Target, the calponin-homology (CH) domain of the Ras GTPase-activating-like protein rng2 from Schizosaccharomyces pombe: LCRVDEAKKWIEECLGTDLGPTSTFEQSLRNGVVLALLVQKFQPDKLIKIFYSNELQFRHSDNINKFLDFIHGIGLPEIFHFELTDIYEGKNLPKVIYCIHALSYFL

Starting minibinder: DPALHRRADDLLDQLQALLAKGQRTGKMSAADIKALKVIYGDLAIALLAFNSGGQPVKYARTLQKLSDQAQKLIDEVKARN

The predicted pose of the binder on its target:
């Protein structure tokens, strides 16, 4: 509830753009585009390829893996991490929100 | 408009390829590398906003404007290199 909206608003501040309604935000994370853009924002010197196309959905896992590599590399405690299947397969989107919320305080 | 999405996605691919070439060869100026990174980020965020489904008319205008700017910068950098 509040945690989803707080995570969304933090990301909107980081990226400087509106991400649409809170009610669809969790599902919008599944392609990993938002998360990869956060990585690009905090690591501007690293080139990353972000995969937007819904026709090549298997490439969305590459977006998500860039984010997972990022949070591991900065030392976010693993208790806050999620697995690829939590987001890519949509199996535990609240865990992804928990991670984003923790990241907002860690940074 | 699927055409706007496709154009922007293609430009993002071109920007990334050009940045990778510039970094690999070492022949691209620091100013060009910086400008390419800035437009890449702005265009990527504009495409995200366009795809969000909330306000497509506003974001379509922004996406088209940034796509035009990206194309111009790509052409200018290629002409210098």
């Amino acid at each position: 509830l509040c945690r989803v909206d707080e995570a969304k608003k933090w990301i909107e501040e980081c990226l400087g753009t509106d991400l649409g309604p809170t009610s669809t935000f969790e599902q919008s994370l599944r392609n990993g585009v938002v998360l990869a853009l956060l990585v690009q924002k905090f690591q501007p010197d690293k080139l990353i390829k972000i995969f937007y196309s819904n026709e090549l959905q298997f490439r969305h896992s590459d977006n998500i893996n860039k984010f997972l590599d990022f949070i591991h590399g900065i030392g976010l405690p693993e208790i806050f991490h999620f697995e690829l299947t939590d987001i890519y397969e949509g199996k535990n989107l609240p865990k992804v929100i928990y991670c984003i919320h923790a990241l907002s305080y860690f940074l | 408009d699927p055409a706007l999405h496709r154009r922007a996605d293609d430009l993002l691919d071109q920007l990334q390829a050009l940045l990778a070439k510039g970094q690999r060869t070492g022949k691209m100026s620091a100013a060009d590398i910086k400008a390419l990174k800035v437009i890449y980020g702005d265009l990527a965020i504009a495409l995200l906003a366009f795809n969000s489904g909330g306000q497509p008319v506003k974001y379509a205008r922004t996406l088209q404007k940034l796509s035009d700017q990206a194309q111009k910068l790509i052409d200018e950098v290629k002409a210098r290199n």

All structures and effects on binding described here came from computed models of the complex, and none was measured.

## Variant 1: D13I and L48M

Binder Asp13 in helix 1 became isoleucine, and Leu48 in helix 2 became methionine. Neither original residue had assignable contacts, because the starting design, which served as the parent sequence, could not be placed reliably on the target. The pair was predicted to leave the stability of the complex about the same. Placement remained uncertain, and the mutations were not kept.

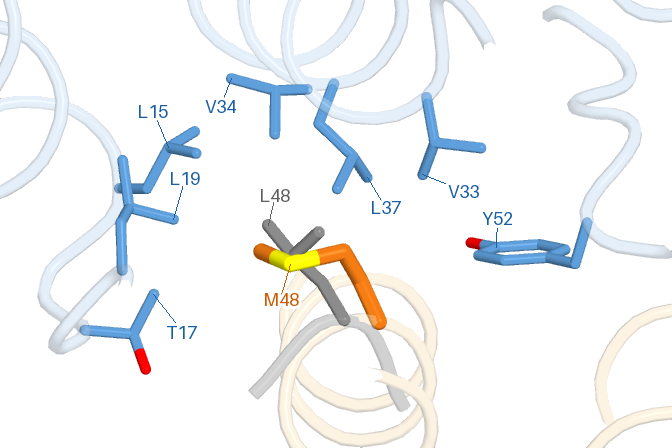
L48M is shown with the old side chain in gray, the new one in orange and target residues, including Leu19, Val34 and Leu37, in blue. Dashes in these pictures mark polar contacts in a single prediction; the description keeps to bonds found in a majority of the models.

## Variant 2: L12F

An aromatic ring replaced the aliphatic side chain of binder Leu12, a helix 1 residue with no established partner. No appreciable change in stability was predicted. The binder still lacked a defined binding mode, and leucine was retained.

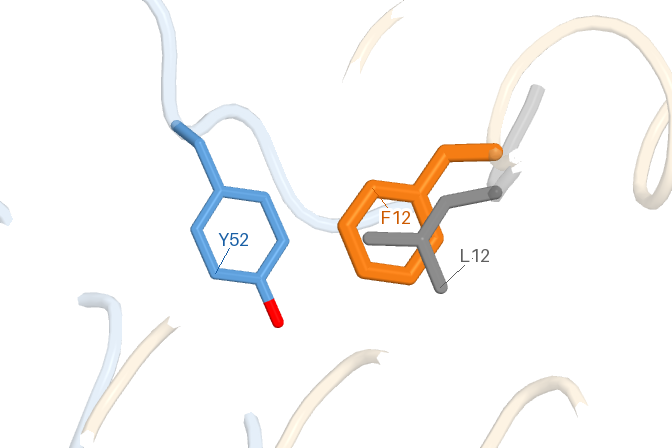
L12F is shown with target Tyr52.

## Variant 3: L19Y and I45Y

Tyrosine was introduced at binder Leu19 in helix 1 and Ile45 in helix 2, both without known contacts. Together the mutations were predicted to destabilize the complex, and they were dropped. Both added bulk and a hydroxyl group, but the model was too uncertain to implicate either.

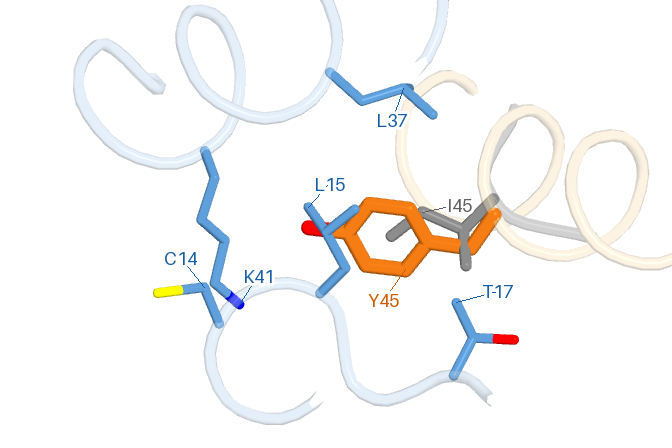
I45Y is shown with target residues including Leu15, Thr17 and Leu37.

## Variant 4: L19M

Binder Leu19 was next changed alone, to the more flexible but similarly hydrophobic methionine. Predicted stability was essentially unchanged. No dependable interface emerged, and the parent sequence stayed as it was.

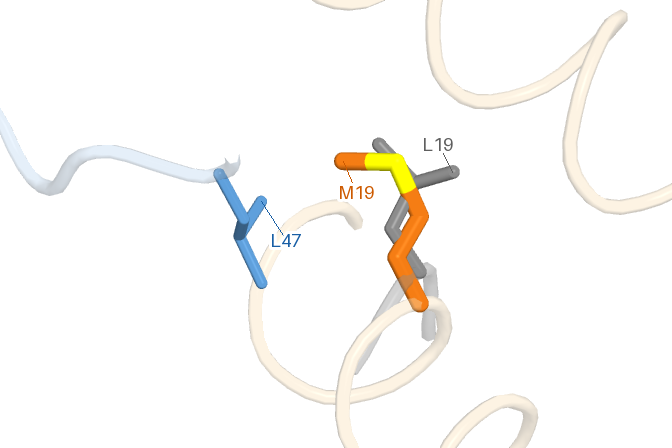
L19M is shown beside target Leu47.

## Variant 5: A20F

Binder Ala20 in helix 1, also without an assigned partner, gave way to the much larger phenylalanine. The mutation was predicted to destabilize the complex and was rejected. With the binder's position unresolved, no contact could account for the loss.

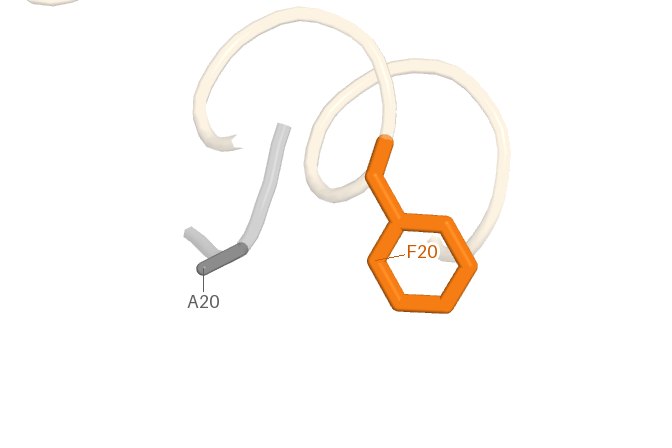
A20F is shown with the old binder overlaid on the new pose and no target residue near enough to draw.

## Variant 6: Q16L and Q23V

Two helix 1 glutamines of the binder, Gln16 and Gln23, whose contacts were undetermined, became leucine and valine. Destabilization of the complex was predicted, so both glutamines stayed. The variant had lost two amides capable of hydrogen bonding, although its uncertain placement left their role open.

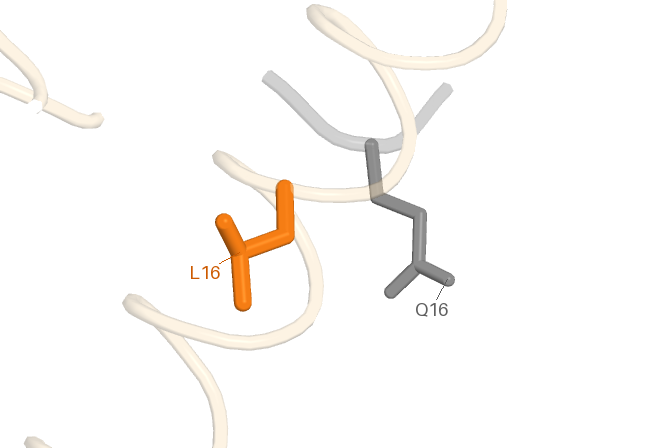
Q16L is shown with the old binder superimposed on the new pose, without any target residue in drawing range.

## Variant 7: Q16L and Q23Y

The same two binder glutamines were replaced again, this time with leucine at position 16 and tyrosine at position 23. This combination was also predicted to destabilize the complex and was discarded. The shared Q16L mutation may have contributed to both losses, but it was never tested alone, and neither model gave trustworthy contacts.

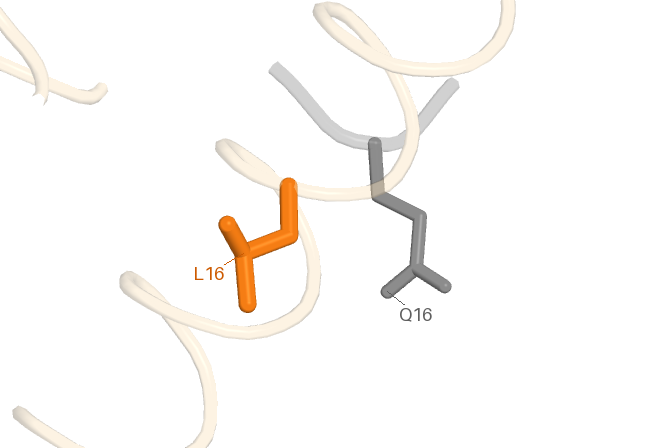
Q16L is shown in the Q23Y-containing variant, with the old binder overlaid on the new pose and no target residue close enough to appear.

## Variant 8: I45L

Binder Ile45 was exchanged for its isomer leucine, moving the side-chain branch one carbon away from the backbone. The exchange was predicted to destabilize the complex and was not adopted. Shape may have mattered here, since hydrophobicity hardly changed, but no reliable interface was available to confirm this.

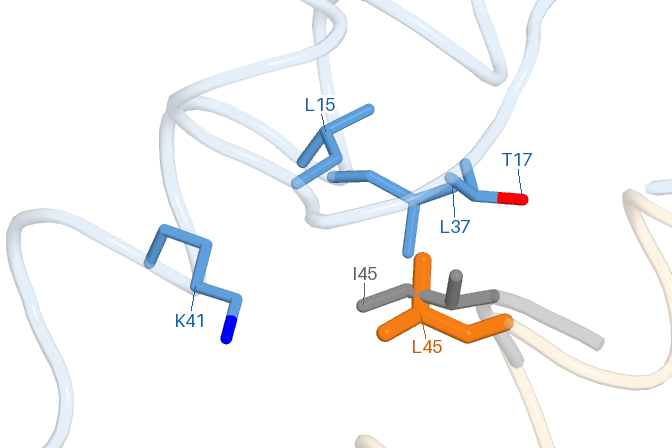
I45L is shown with target Leu15, Thr17, Leu37 and Lys41.

## Variant 9: Y40A and A44L

In binder helix 2, Tyr40 was shortened to alanine and Ala44, one turn along, was enlarged to leucine. Neither had defined contacts in the parent sequence. Redistributing bulk in this way was predicted to destabilize the complex. The effects of the two mutations could not be separated, and both were set aside.

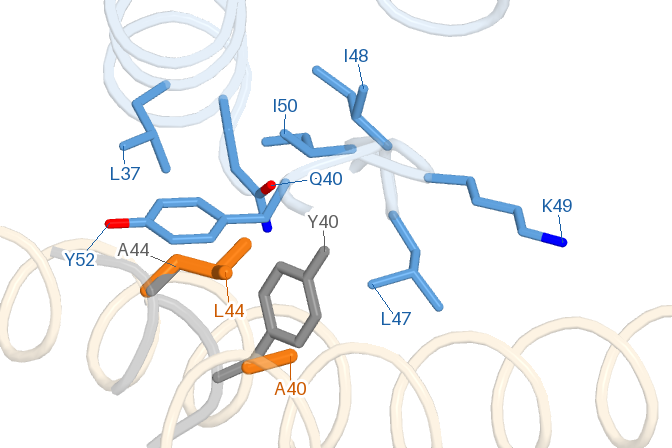
Y40A and A44L are shown with target residues including Gln40, Leu47, Ile48 and Tyr52.

## Variant 10: D13E

Glutamate replaced binder Asp13, preserving the negative charge and adding one methylene group. The complex was predicted to be about as stable as before. The binding mode stayed unresolved, and aspartate was kept.

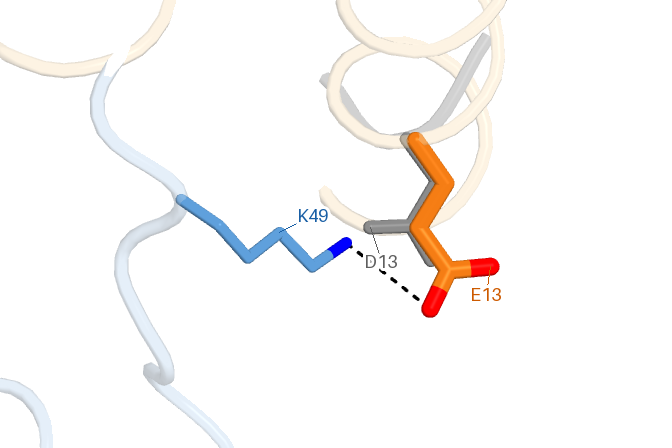
D13E is shown with target Lys49.

## Variant 11: A44Y

Binder Ala44 was mutated on its own to tyrosine. This was predicted to destabilize the complex, and the parent sequence was retained. Both variants that enlarged this residue had fared worse, which suggested limited room, though the models could not establish a clash.

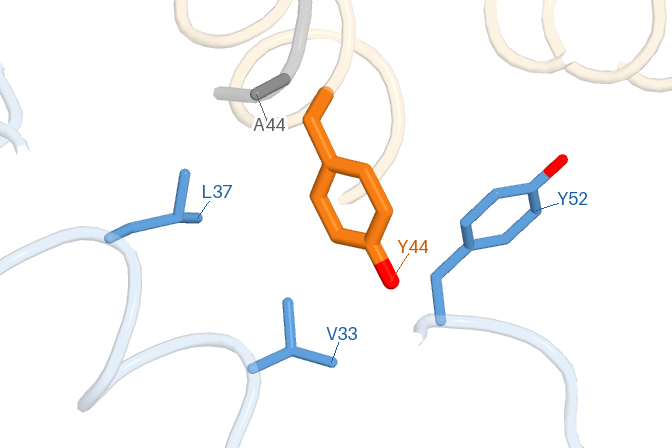
A44Y is shown with target Val33, Leu37 and Tyr52.

## Variant 12: I45R

Binder Ile45, still without assignable contacts, was replaced by the long, positively charged arginine. The mutation was predicted to stabilize the complex greatly, and the variant became the parent sequence.

The binder now had a well-defined position, with Arg45 lying against target Gly16 and Thr17 and forming a backbone hydrogen bond with Thr17. No salt bridge appeared for Arg45, so the benefit probably came from packing and hydrogen bonding along this target loop more than from charge pairing.

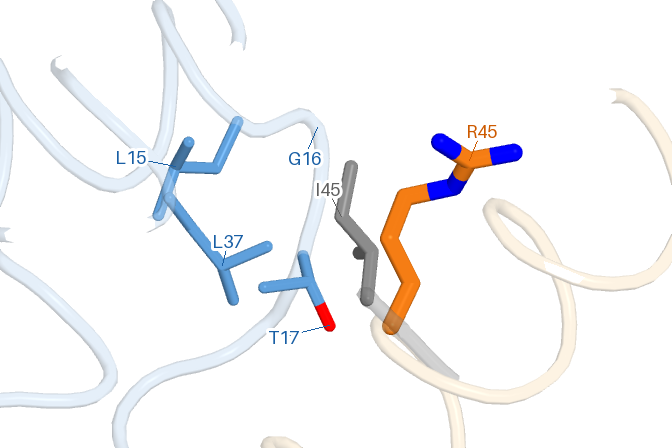
I45R is shown with target Leu15, Gly16, Thr17 and Leu37.

## Variant 13: Y40F and S52N

Binder Tyr40 became phenylalanine, and Ser52, also in helix 2, became asparagine. In the parent sequence, Tyr40 had packed against and hydrogen-bonded to target Tyr52, while Ser52 had touched target Leu19. A large destabilization of the complex was predicted, and the pair was rejected. The binder could no longer be placed with confidence. Loss of the tyrosine hydroxyl, crowding of target Leu19 by a larger polar group, or both could have been responsible.

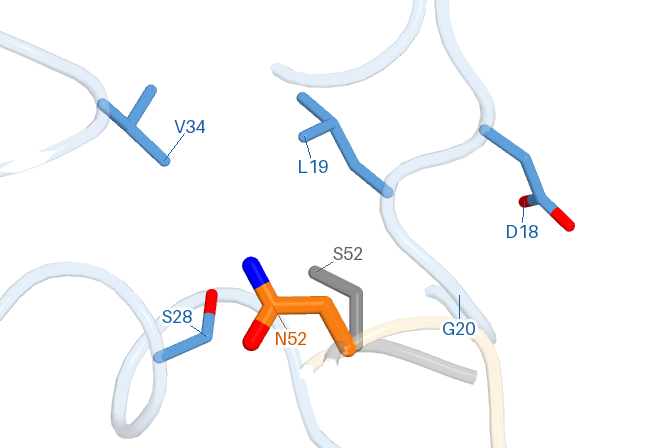
S52N is shown with target residues including Asp18, Leu19 and Gly20.

## Variant 14: L48Y and S52N

S52N was next combined with tyrosine at binder Leu48, which had rested against target Thr17, Leu19 and Leu37. These mutations were predicted to destabilize the complex severely and were not carried forward. The defined binding mode was again lost. A bulky phenol may have fitted poorly in the largely aliphatic patch occupied by leucine. However, S52N was common to this variant and the previous one, and could have explained both results.

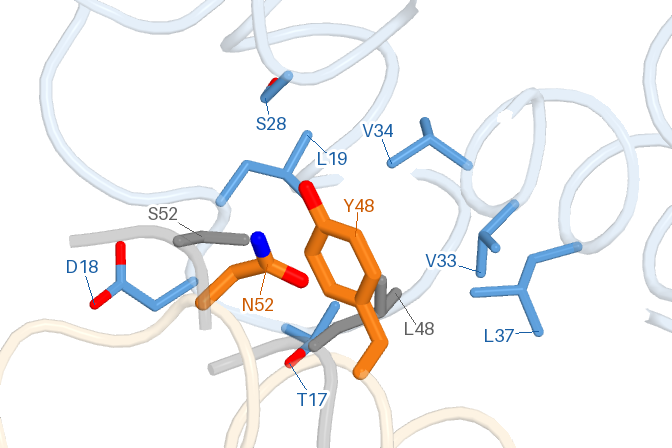
L48Y and S52N are shown with target residues including Thr17, Leu19, Val34 and Leu37.

## Variant 15: L47M

Methionine replaced binder Leu47, a helix 2 residue that had packed against target Tyr52. This single mutation was predicted to destabilize the complex strongly, so leucine remained. No reliable contacts could be assigned afterward. The branched leucine plausibly offered the aromatic ring a firmer, better-matched surface than the flexible methionine did.

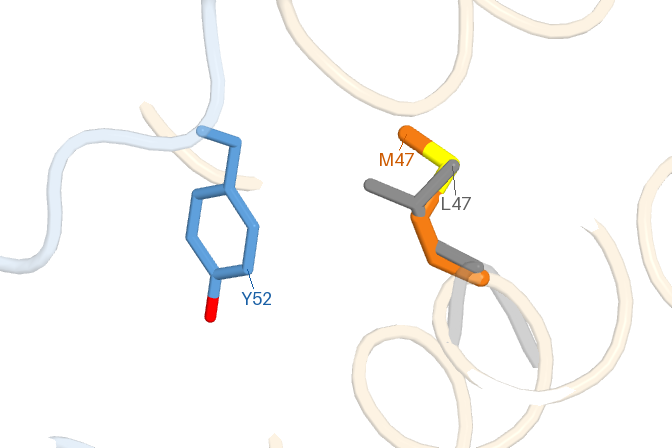
L47M is shown next to target Tyr52.

## Variant 16: G54R

Arginine was introduced at binder Gly54, in the loop after helix 2, which had made no persistent contact with the target. A large stabilization of the complex was predicted, and G54R joined I45R in the parent sequence.

Arg54 formed a salt bridge with target Asp18 and lay across target Gly20 and Pro21, while binder Arg45 gained a contact with target Leu15. The long side chain apparently extended the interface to a stretch of loop that glycine could not engage. These gains seemed to outweigh any repulsion from the nearby target Lys8.

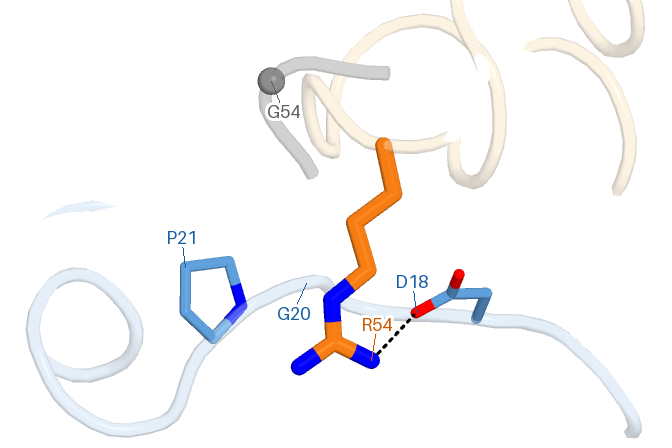
G54R is shown with target Asp18, Gly20 and Pro21, with the old binder overlaid on the new pose.

## Variant 17: R45L and R54Y

Binder Arg45 became leucine and Arg54 became tyrosine. The former had contacted target Leu15, Gly16 and Thr17, and the latter target Asp18, Gly20 and Pro21. Replacing both was predicted to destabilize the complex greatly, and the parent sequence was unchanged.

The binder adopted a different orientation, in which Leu45 touched only target Leu15 and Tyr54 found no lasting partner. Losing the salt bridge to target Asp18 was a likely cause, although leucine at position 45 had also been unfavorable in variant 8.

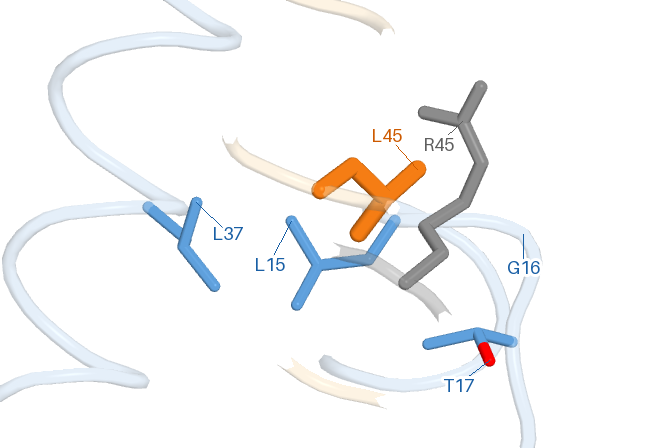
R45L is shown with target Leu15, Gly16, Thr17 and Leu37.

## Variant 18: L19V and R45V

Valine was placed at binder positions 19 and 45. Binder Leu19 had packed against target Leu47, and Arg45 had spanned target Leu15 to Thr17, with a backbone hydrogen bond to Thr17. The double mutation was predicted to stabilize the complex strongly, and it entered the parent sequence alongside Arg54.

Val19 kept the contact with target Leu47, Val45 touched only target Thr17, and the binder shifted. Binder Asp9 left target Tyr52 and formed a salt bridge with target Lys49. Binder Gln16 gained packing against that lysine and moved its hydrogen bond from the backbone of target Ile50 to that of target Leu47. Binder Tyr40 lost its hydrogen bond to target Tyr52.

The smaller side chains may have allowed the helices to settle into a better arrangement, though neither mutation could be credited alone. In this background, arginine at position 45 was evidently dispensable.

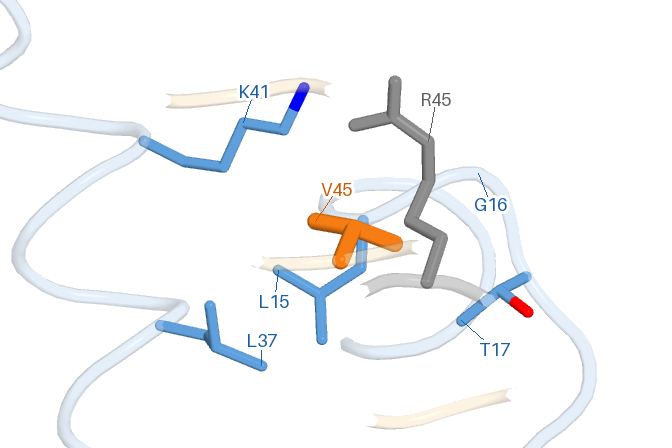
R45V is shown with target residues including Leu15, Thr17 and Leu37.

## Variant 19: Q16I

Isoleucine replaced binder Gln16, which had packed against target Leu47 and Lys49 and hydrogen-bonded to the backbone of that leucine. The mutation was predicted neither to stabilize nor to destabilize the complex appreciably, and it was not kept. Ile16 retained only the contact with target Lys49, while binder Gln23 gained a hydrogen bond to the backbone of target Asp45. The new bond may have compensated for the lost one.

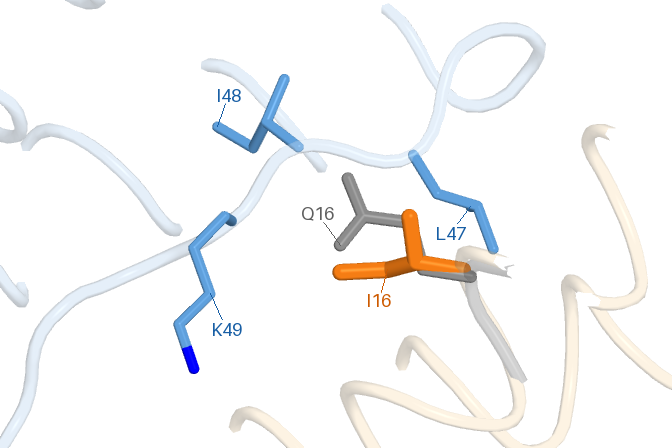
Q16I is shown with target Leu47, Ile48 and Lys49.

## Final design and target preferences

The best design was variant 18, which differed from the start by L19V, I45V and G54R and was predicted to form a far more stable complex with a well-defined interface.

Final sequence: DPALHRRADDLLDQLQALVAKGQRTGKMSAADIKALKVIYGDLAVALLAFNSGRQPVKYARTLQKLSDQAQKLIDEVKARN

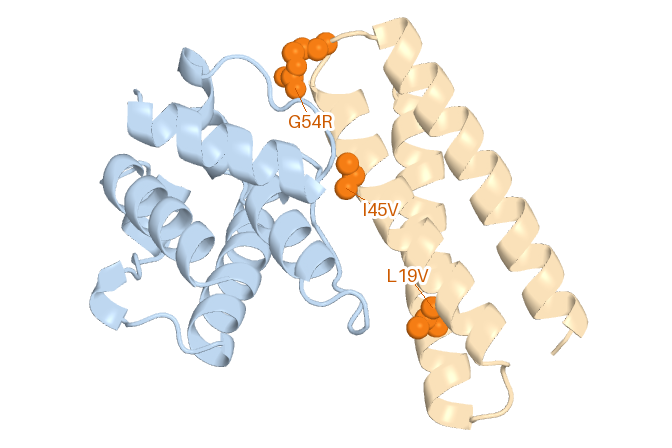
The whole final complex is shown with the target in pale blue, the binder in pale orange and side chains that differ from the start as orange spheres.

The predictions favored a hydrophobic center flanked by charge pairs. In the center, binder Leu48 covered target Val34 and Leu37, while binder Leu12 and Leu47 packed against target Tyr52, which also formed a hydrogen bond with the backbone of the small binder Ala44. Binder Tyr40 lay against target Gln40 and Leu47 and hydrogen-bonded to the backbone of target Ile48.

At the edges, the best-supported preference was for arginine at binder position 54, paired with target Asp18. The final model also matched the acidic binder Asp9 and Asp13 with target Lys49, and binder Lys37 with target Asp45, although these pairs were not tested within a defined interface. Compact valines at binder positions 19 and 45 were favored together when Arg54 was present, and position 16 accepted either glutamine or isoleucine.

The predictions argued against methionine at binder position 47, leucine at position 45 and large residues at positions 20 and 44, although the last two were tried only on the unresolved starting design. Variants replacing binder Tyr40, Leu48, Ser52 or Arg54 in an established interface were also strongly disfavored, but that evidence came entirely from paired mutations.